Biochemist: The target is the sulfur carrier subunit of molybdopterin synthase from Gammaproteobacteria: MKVGFTGALRSSVNGHAQVDAQAGTIRELLSGLVQRYPDLAEHVEQGIAVALDGEIYRDDWSKPIPDGSAVFLLPRIQGG

Our starting design is a 69-residue minibinder: SEDEILSGQIAYLKQVRARTEGKLREALRNATGSRASRRRIRLLRTDIRRVNTLISQVKGERAAVRARQ

Modelled complex:
Amino acid sequence: MKVGFTGALRSSVNGHAQVDAQAGTIRELLSGLVQRYPDLAEHVEQGIAVALDGEIYRDDWSKPIPDGSAVFLLPRIQGG
Amino acid sequence: SEDEILSGQIAYLKQVRARTEGKLREALRNATGSRASRRRIRLLRTDIRRVNTLISQVKGERAAVRARQ
Repeated sequence: MKVGFTGALRSSVNGHAQVDAQAGTIRELLSGLVQRYPDLAEHVEQGIAVALDGEIYRDDWSKPIPDGSAVFLLPRIQGG
Repeated sequence: SEDEILSGQIAYLKQVRARTEGKLREALRNATGSRASRRRIRLLRTDIRRVNTLISQVKGERAAVRARQ
């Protein structure tokens, strides 16, 4: 699948606007991304959200990721 | 190209916003004043703010890409 990033999250993934990844659940996706890009760990700890096929998930990390899904990581918004 | 990737991301984020705004309208229509109802409305408003901020950021990134050409 394609995973989208913007803002501070792009800095954590070598400036990429998107990367390719494979995972069966949101938890697996985040774990795999953090393993590949350790700088993402602090964003995940601070309360990252995941947009999956147009829906935002904050806490349901066991949610399955269908084949061909579009994913975007939403950083915590702190006002600026 | 990076322009095409960023344009697709803007379109995707606008779809997320539209879906979330629909959920907010439904939550407002069904509002009971209860603690759970107020919390759901607050979370949906927060999500819309997150998505609006991200749309602005991706648009800025795309503008920077276009300025380098």

Where do they meet?

Structural biologist: Two binder helices cover target strands bearing A51, I56, F72 and L74. Around this hydrophobic patch lie the target's charged R10, E55 and R58, and loop residues such as T6 and I77. All structures and changes in binding here come from computation, not measurement. Each mutant is compared with the baseline, the best design so far.

Biochemist: What does Q9L do to the binder?

Structural biologist: It is predicted to be severely damaging. Q9, in helix 1, hydrogen-bonds to the backbone of target A17 and rests on target F72. The mutant has no reliable pose. Leucine keeps the bulk but lacks the amide, so that hydrogen bond probably matters.

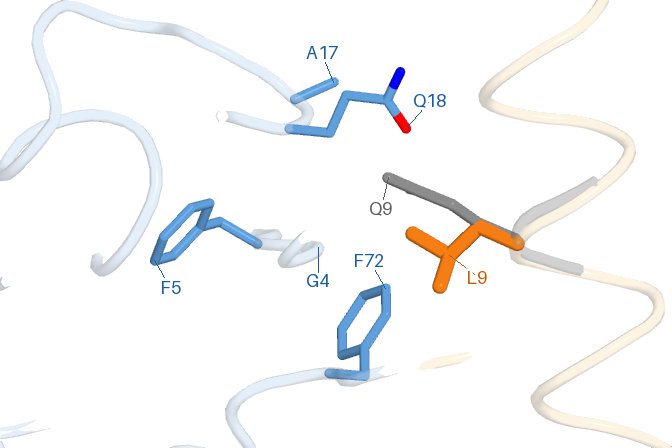
Q9L laid onto the baseline pose, with the old side chain gray, the new one orange and target residues, including A17 and F72, blue. Only one of the repeated predictions is pictured each time, with dashes for its possible hydrogen bonds; some don't hold up in repeat predictions, and the text doesn't count them.

Biochemist: And E2M?

Structural biologist: Predicted binding is essentially unchanged, so E2 stays. In helix 1, it forms a salt bridge with target R10, whereas methionine only grazes target R10 and A17. That bridge seems dispensable, perhaps because binder E61 also pairs with R10.

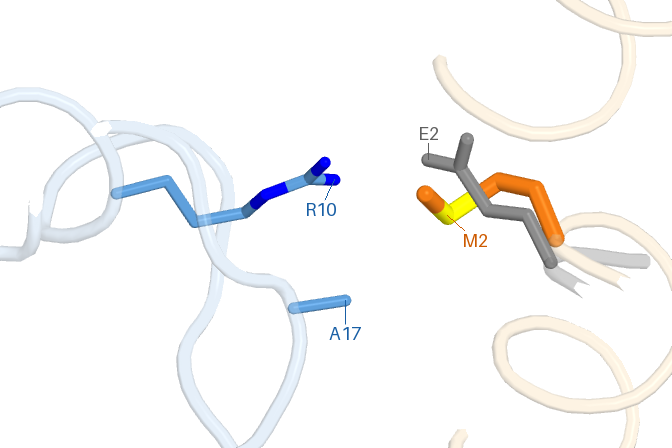
E2M beside target R10 and A17.

Biochemist: How does D47S fare?

Structural biologist: The mutant is predicted to bind far worse. D47, in helix 2, lies against target I56 and makes a salt bridge with target R58. Serine is shorter and uncharged, and the complex can no longer be placed with confidence. This charge pair may be an anchor.

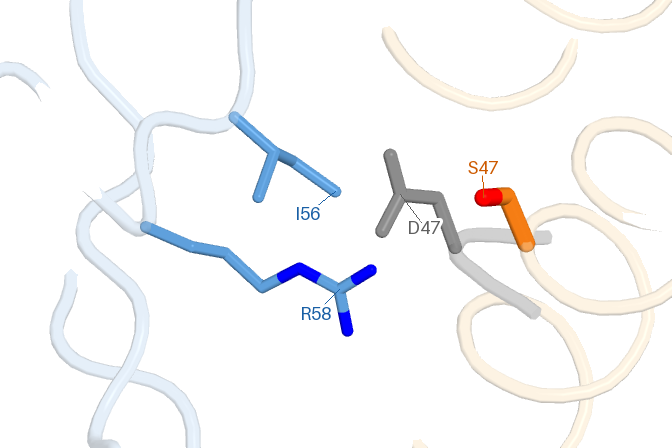
D47S with target I56 and R58.

Biochemist: What about V16H/T53V?

Structural biologist: The modelled interface deteriorates. Binder V16, in helix 1, contacts target G54 and I56, while T53, in helix 2, contacts target I77. No dependable pose emerges for the mutant. A polar ring could fit poorly in valine's place, but this pair cannot tell us which edit is responsible.

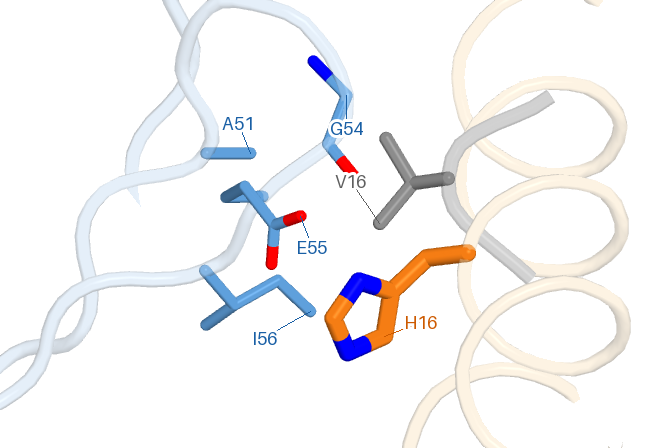
V16H near target A51, G54, E55 and I56.

Biochemist: What happens with V58A?

Structural biologist: The modelled interaction gets stronger, and this becomes the baseline. Binder V58, in helix 2, presses on target T6, which alanine only brushes. Elsewhere, binder Y12 loses its hydrogen bond to target A51, and binder R50 is no longer close to the like-charged target R58. A smaller side chain may let the helix settle more comfortably.

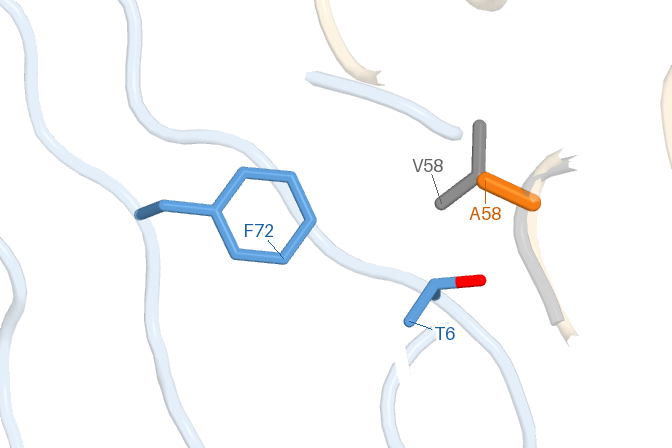
V58A with target T6 and F72.

Biochemist: And L6I?

Structural biologist: It is predicted to be tolerated, without gain, so L6 remains. Either side chain at this helix 1 position just skims target R10 and A17. Helix 2 picks up some packing, including binder Q57 against target G7, but to no net effect.

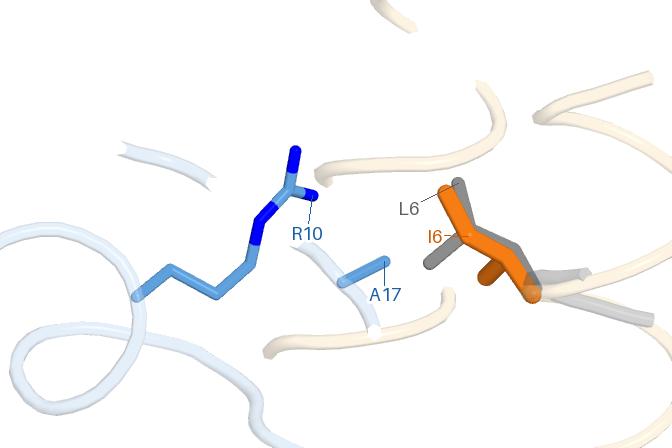
L6I beside target R10 and A17.

Biochemist: What does V16A do?

Structural biologist: It is predicted to impair binding sharply. Valine's branched side chain fills the space against target G54 and I56, and with alanine the pose becomes uncertain. Since this edit comes alone, it suggests that position 16 needs more hydrophobic bulk than a methyl group.

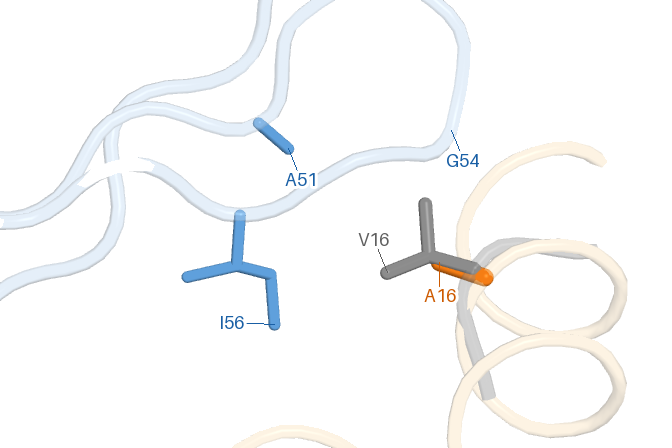
V16A laid onto the baseline pose, with target A51, G54 and I56.

Biochemist: How about V16I/E61R?

Structural biologist: This mutant is predicted to bind worse. Binder I16 keeps valine's contacts and adds target A51, though binder Y12 stops packing on target G54. In helix 2, E61 had a salt bridge with target R10 and a hydrogen bond to the backbone of target G7. Arginine loses both and brings positive charge near R10. Repulsion is a plausible cause, but the edits are not separated.

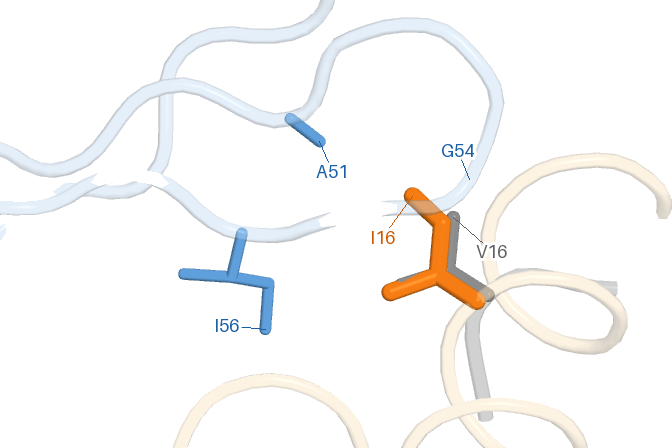
V16I with target A51, G54 and I56.

Biochemist: And R19P?

Structural biologist: The modelled interaction gets weaker. R19, in helix 1, lies along target E55 and pairs with its charge. Proline hardly reaches target G54, and binder Y12 loses its packing there too. Proline also lacks the backbone NH that a helix uses, so distortion may contribute.

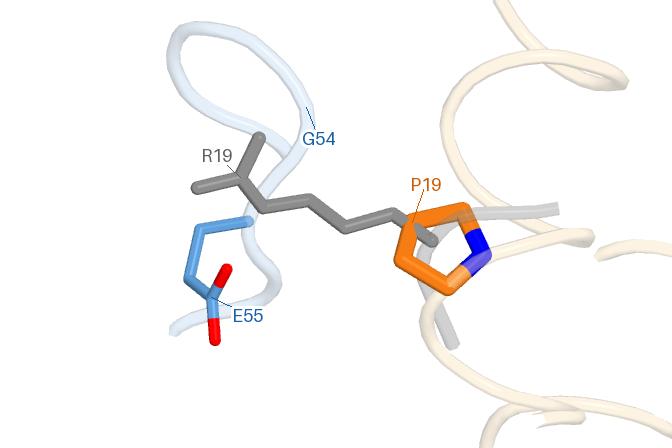
R19P near target G54 and E55.

Biochemist: What comes of Y12H?

Structural biologist: The modelled interface holds about level, and Y12 is kept. From helix 1, tyrosine packs against target A51, G54, A70 and F72 and hydrogen-bonds to the backbones of target D53, G54 and A70. Histidine merely rests on target A70 and V71. The contacts don't explain why losing so much costs so little.

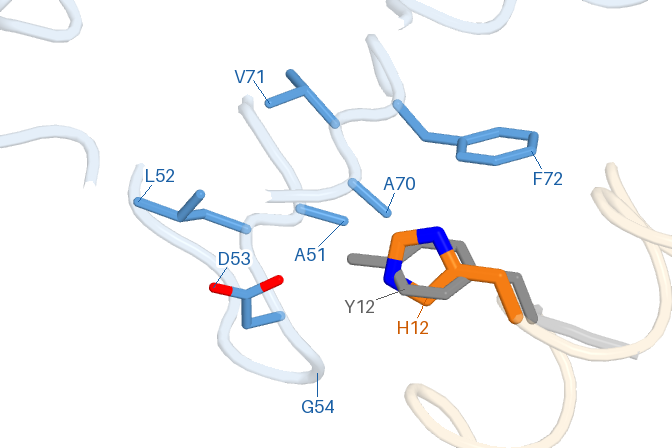
Y12H among target A51, D53, G54, A70, V71 and F72.

Biochemist: And T53I?

Structural biologist: Predicted binding stays much the same, as does the baseline. Threonine's contact with target I77 goes, and isoleucine finds no lasting partner. Binder R50 gains a hydrogen bond to the backbone of target P75 but approaches the like-charged target R58, changes that may offset each other.

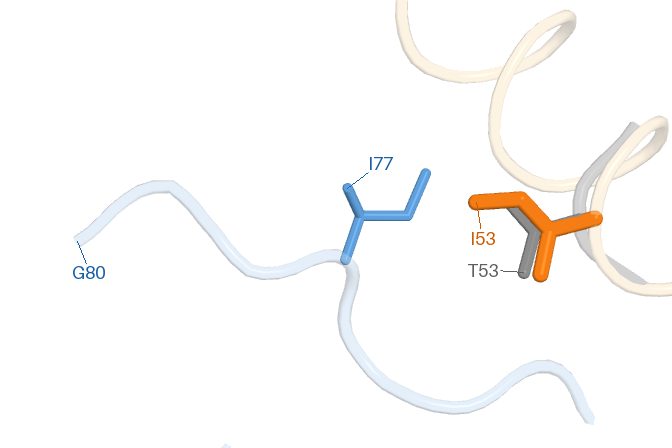
T53I near target I77 and G80.

Biochemist: What about L6F/A58R?

Structural biologist: Together they are predicted to be damaging. Binder F6 now packs against target A17. Binder R58 hydrogen-bonds to target T6 and the backbone of target F5, but sits near the positive target R10, while binder E61 loses its bond to target G7. Crowding or repulsion at 58 could outweigh the new bonds, though L6F may share the blame.

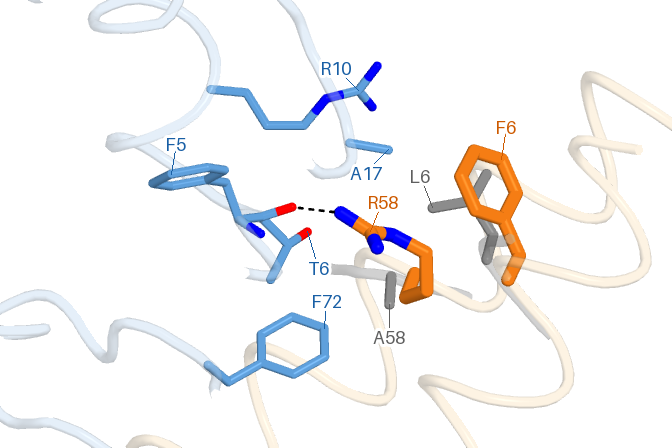
L6F/A58R with target F5, T6, R10, A17 and F72.

Biochemist: How does R40E/T46N do?

Structural biologist: The pair is predicted to be advantageous, and both edits enter the baseline. Neither helix 2 position has a persistent target contact before or after. Binder L54 gains packing on target F72, but that hardly explains the result, and neither edit can be credited alone.

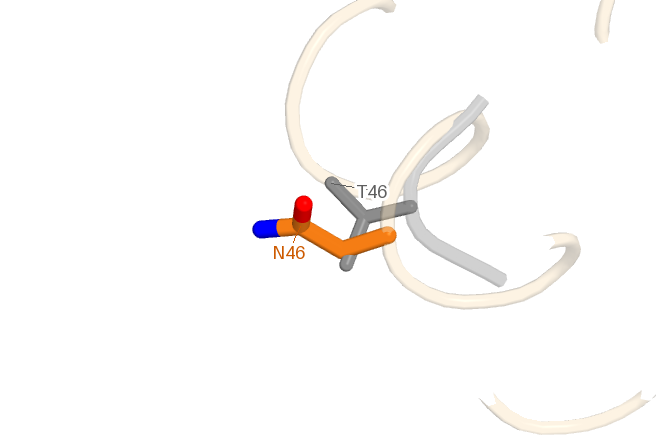
T46N, with no target residue close enough to be drawn.

Biochemist: And L44Q/D47P?

Structural biologist: The modelled interface deteriorates badly, leaving no trustworthy pose. Binder L44 only grazes target R58, whereas D47 supplies the salt bridge to it and packs on target I56. Proline removes that charge and may disrupt helix 2. This agrees with D47S, although L44Q could contribute.

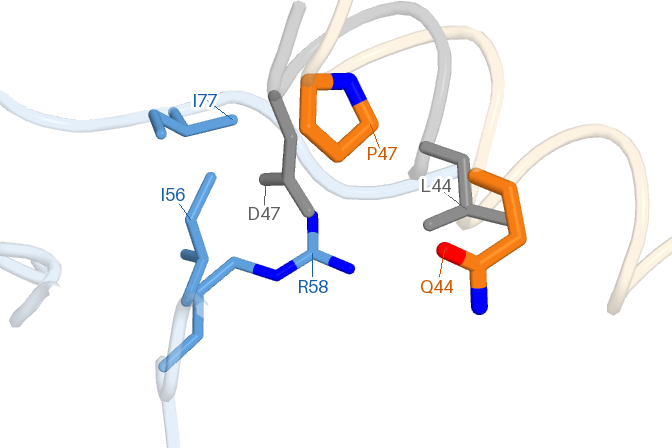
L44Q/D47P near target I56, R58 and I77.

Biochemist: What does R19K do?

Structural biologist: It is predicted to be tolerated but no better, so R19 stays. Lysine still lies against target E55, though without the salt bridge. The proline result therefore probably reflects lost packing or helix shape more than the loss of that bridge.

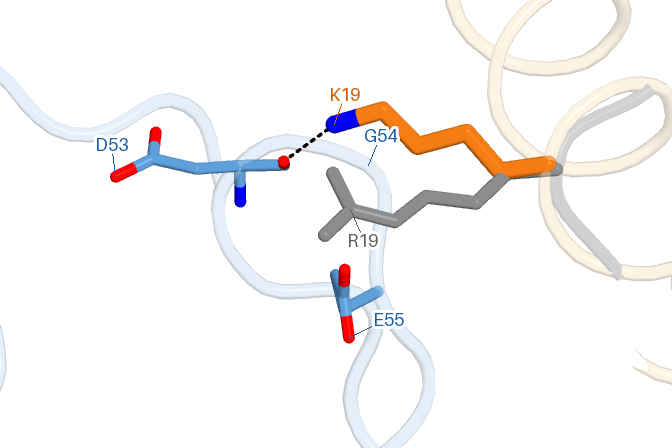
R19K with target D53, G54 and E55.

Biochemist: And L54A?

Structural biologist: The modelled interface improves greatly, making this the baseline. In helix 2, leucine packs on target T6, F72, L74 and P75, which alanine touches only lightly. Binder R50 now packs on target A49 and L74, and binder N46 reaches target I77. Binder Y12 gives up packing on target A51, and E61 a hydrogen bond to target T6. Leucine may have been propping the helix away from the surface.

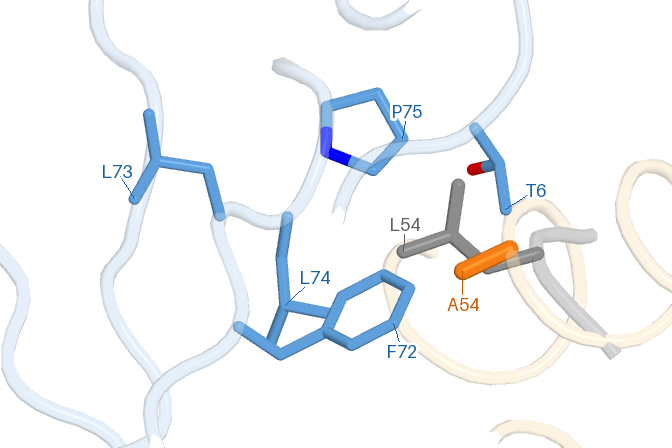
L54A facing target T6, F72, L74 and P75.

Biochemist: Which design comes out best overall?

Structural biologist: The one carrying R40E/T46N/L54A/V58A, which has a confident modelled interface and is predicted to bind far better than the start: SEDEILSGQIAYLKQVRARTEGKLREALRNATGSRASRREIRLLRNDIRRVNTAISQAKGERAAVRARQ

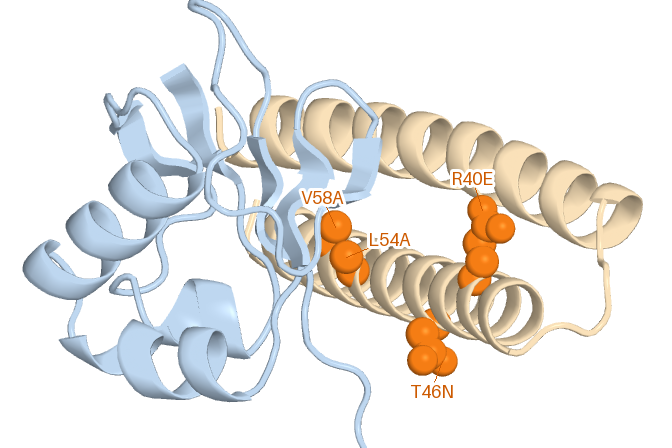
The final complex, with the target pale blue, the binder pale orange and side chains that differ from the start as orange spheres.

Biochemist: So what does this target want from a binder?

Structural biologist: The predictions favor three anchors: glutamine at binder position 9 for the backbone of target A17, a valine-sized hydrophobic residue at 16 against target G54 and I56, and aspartate at 47 opposite target R58. They also favor alanine at binder positions 54 and 58, facing the target's T6 region, with binder R50 lying across target A49, L74 and I77. E40 and N46 are supported only as a pair.

Binder positions 2, 6, 12 and 53 each accept a substitution, and 19 accepts lysine. The predictions argue against stripping the anchors or putting proline in these helices. More tentatively, they favor keeping binder E61 acidic and avoiding positive charge near target R10.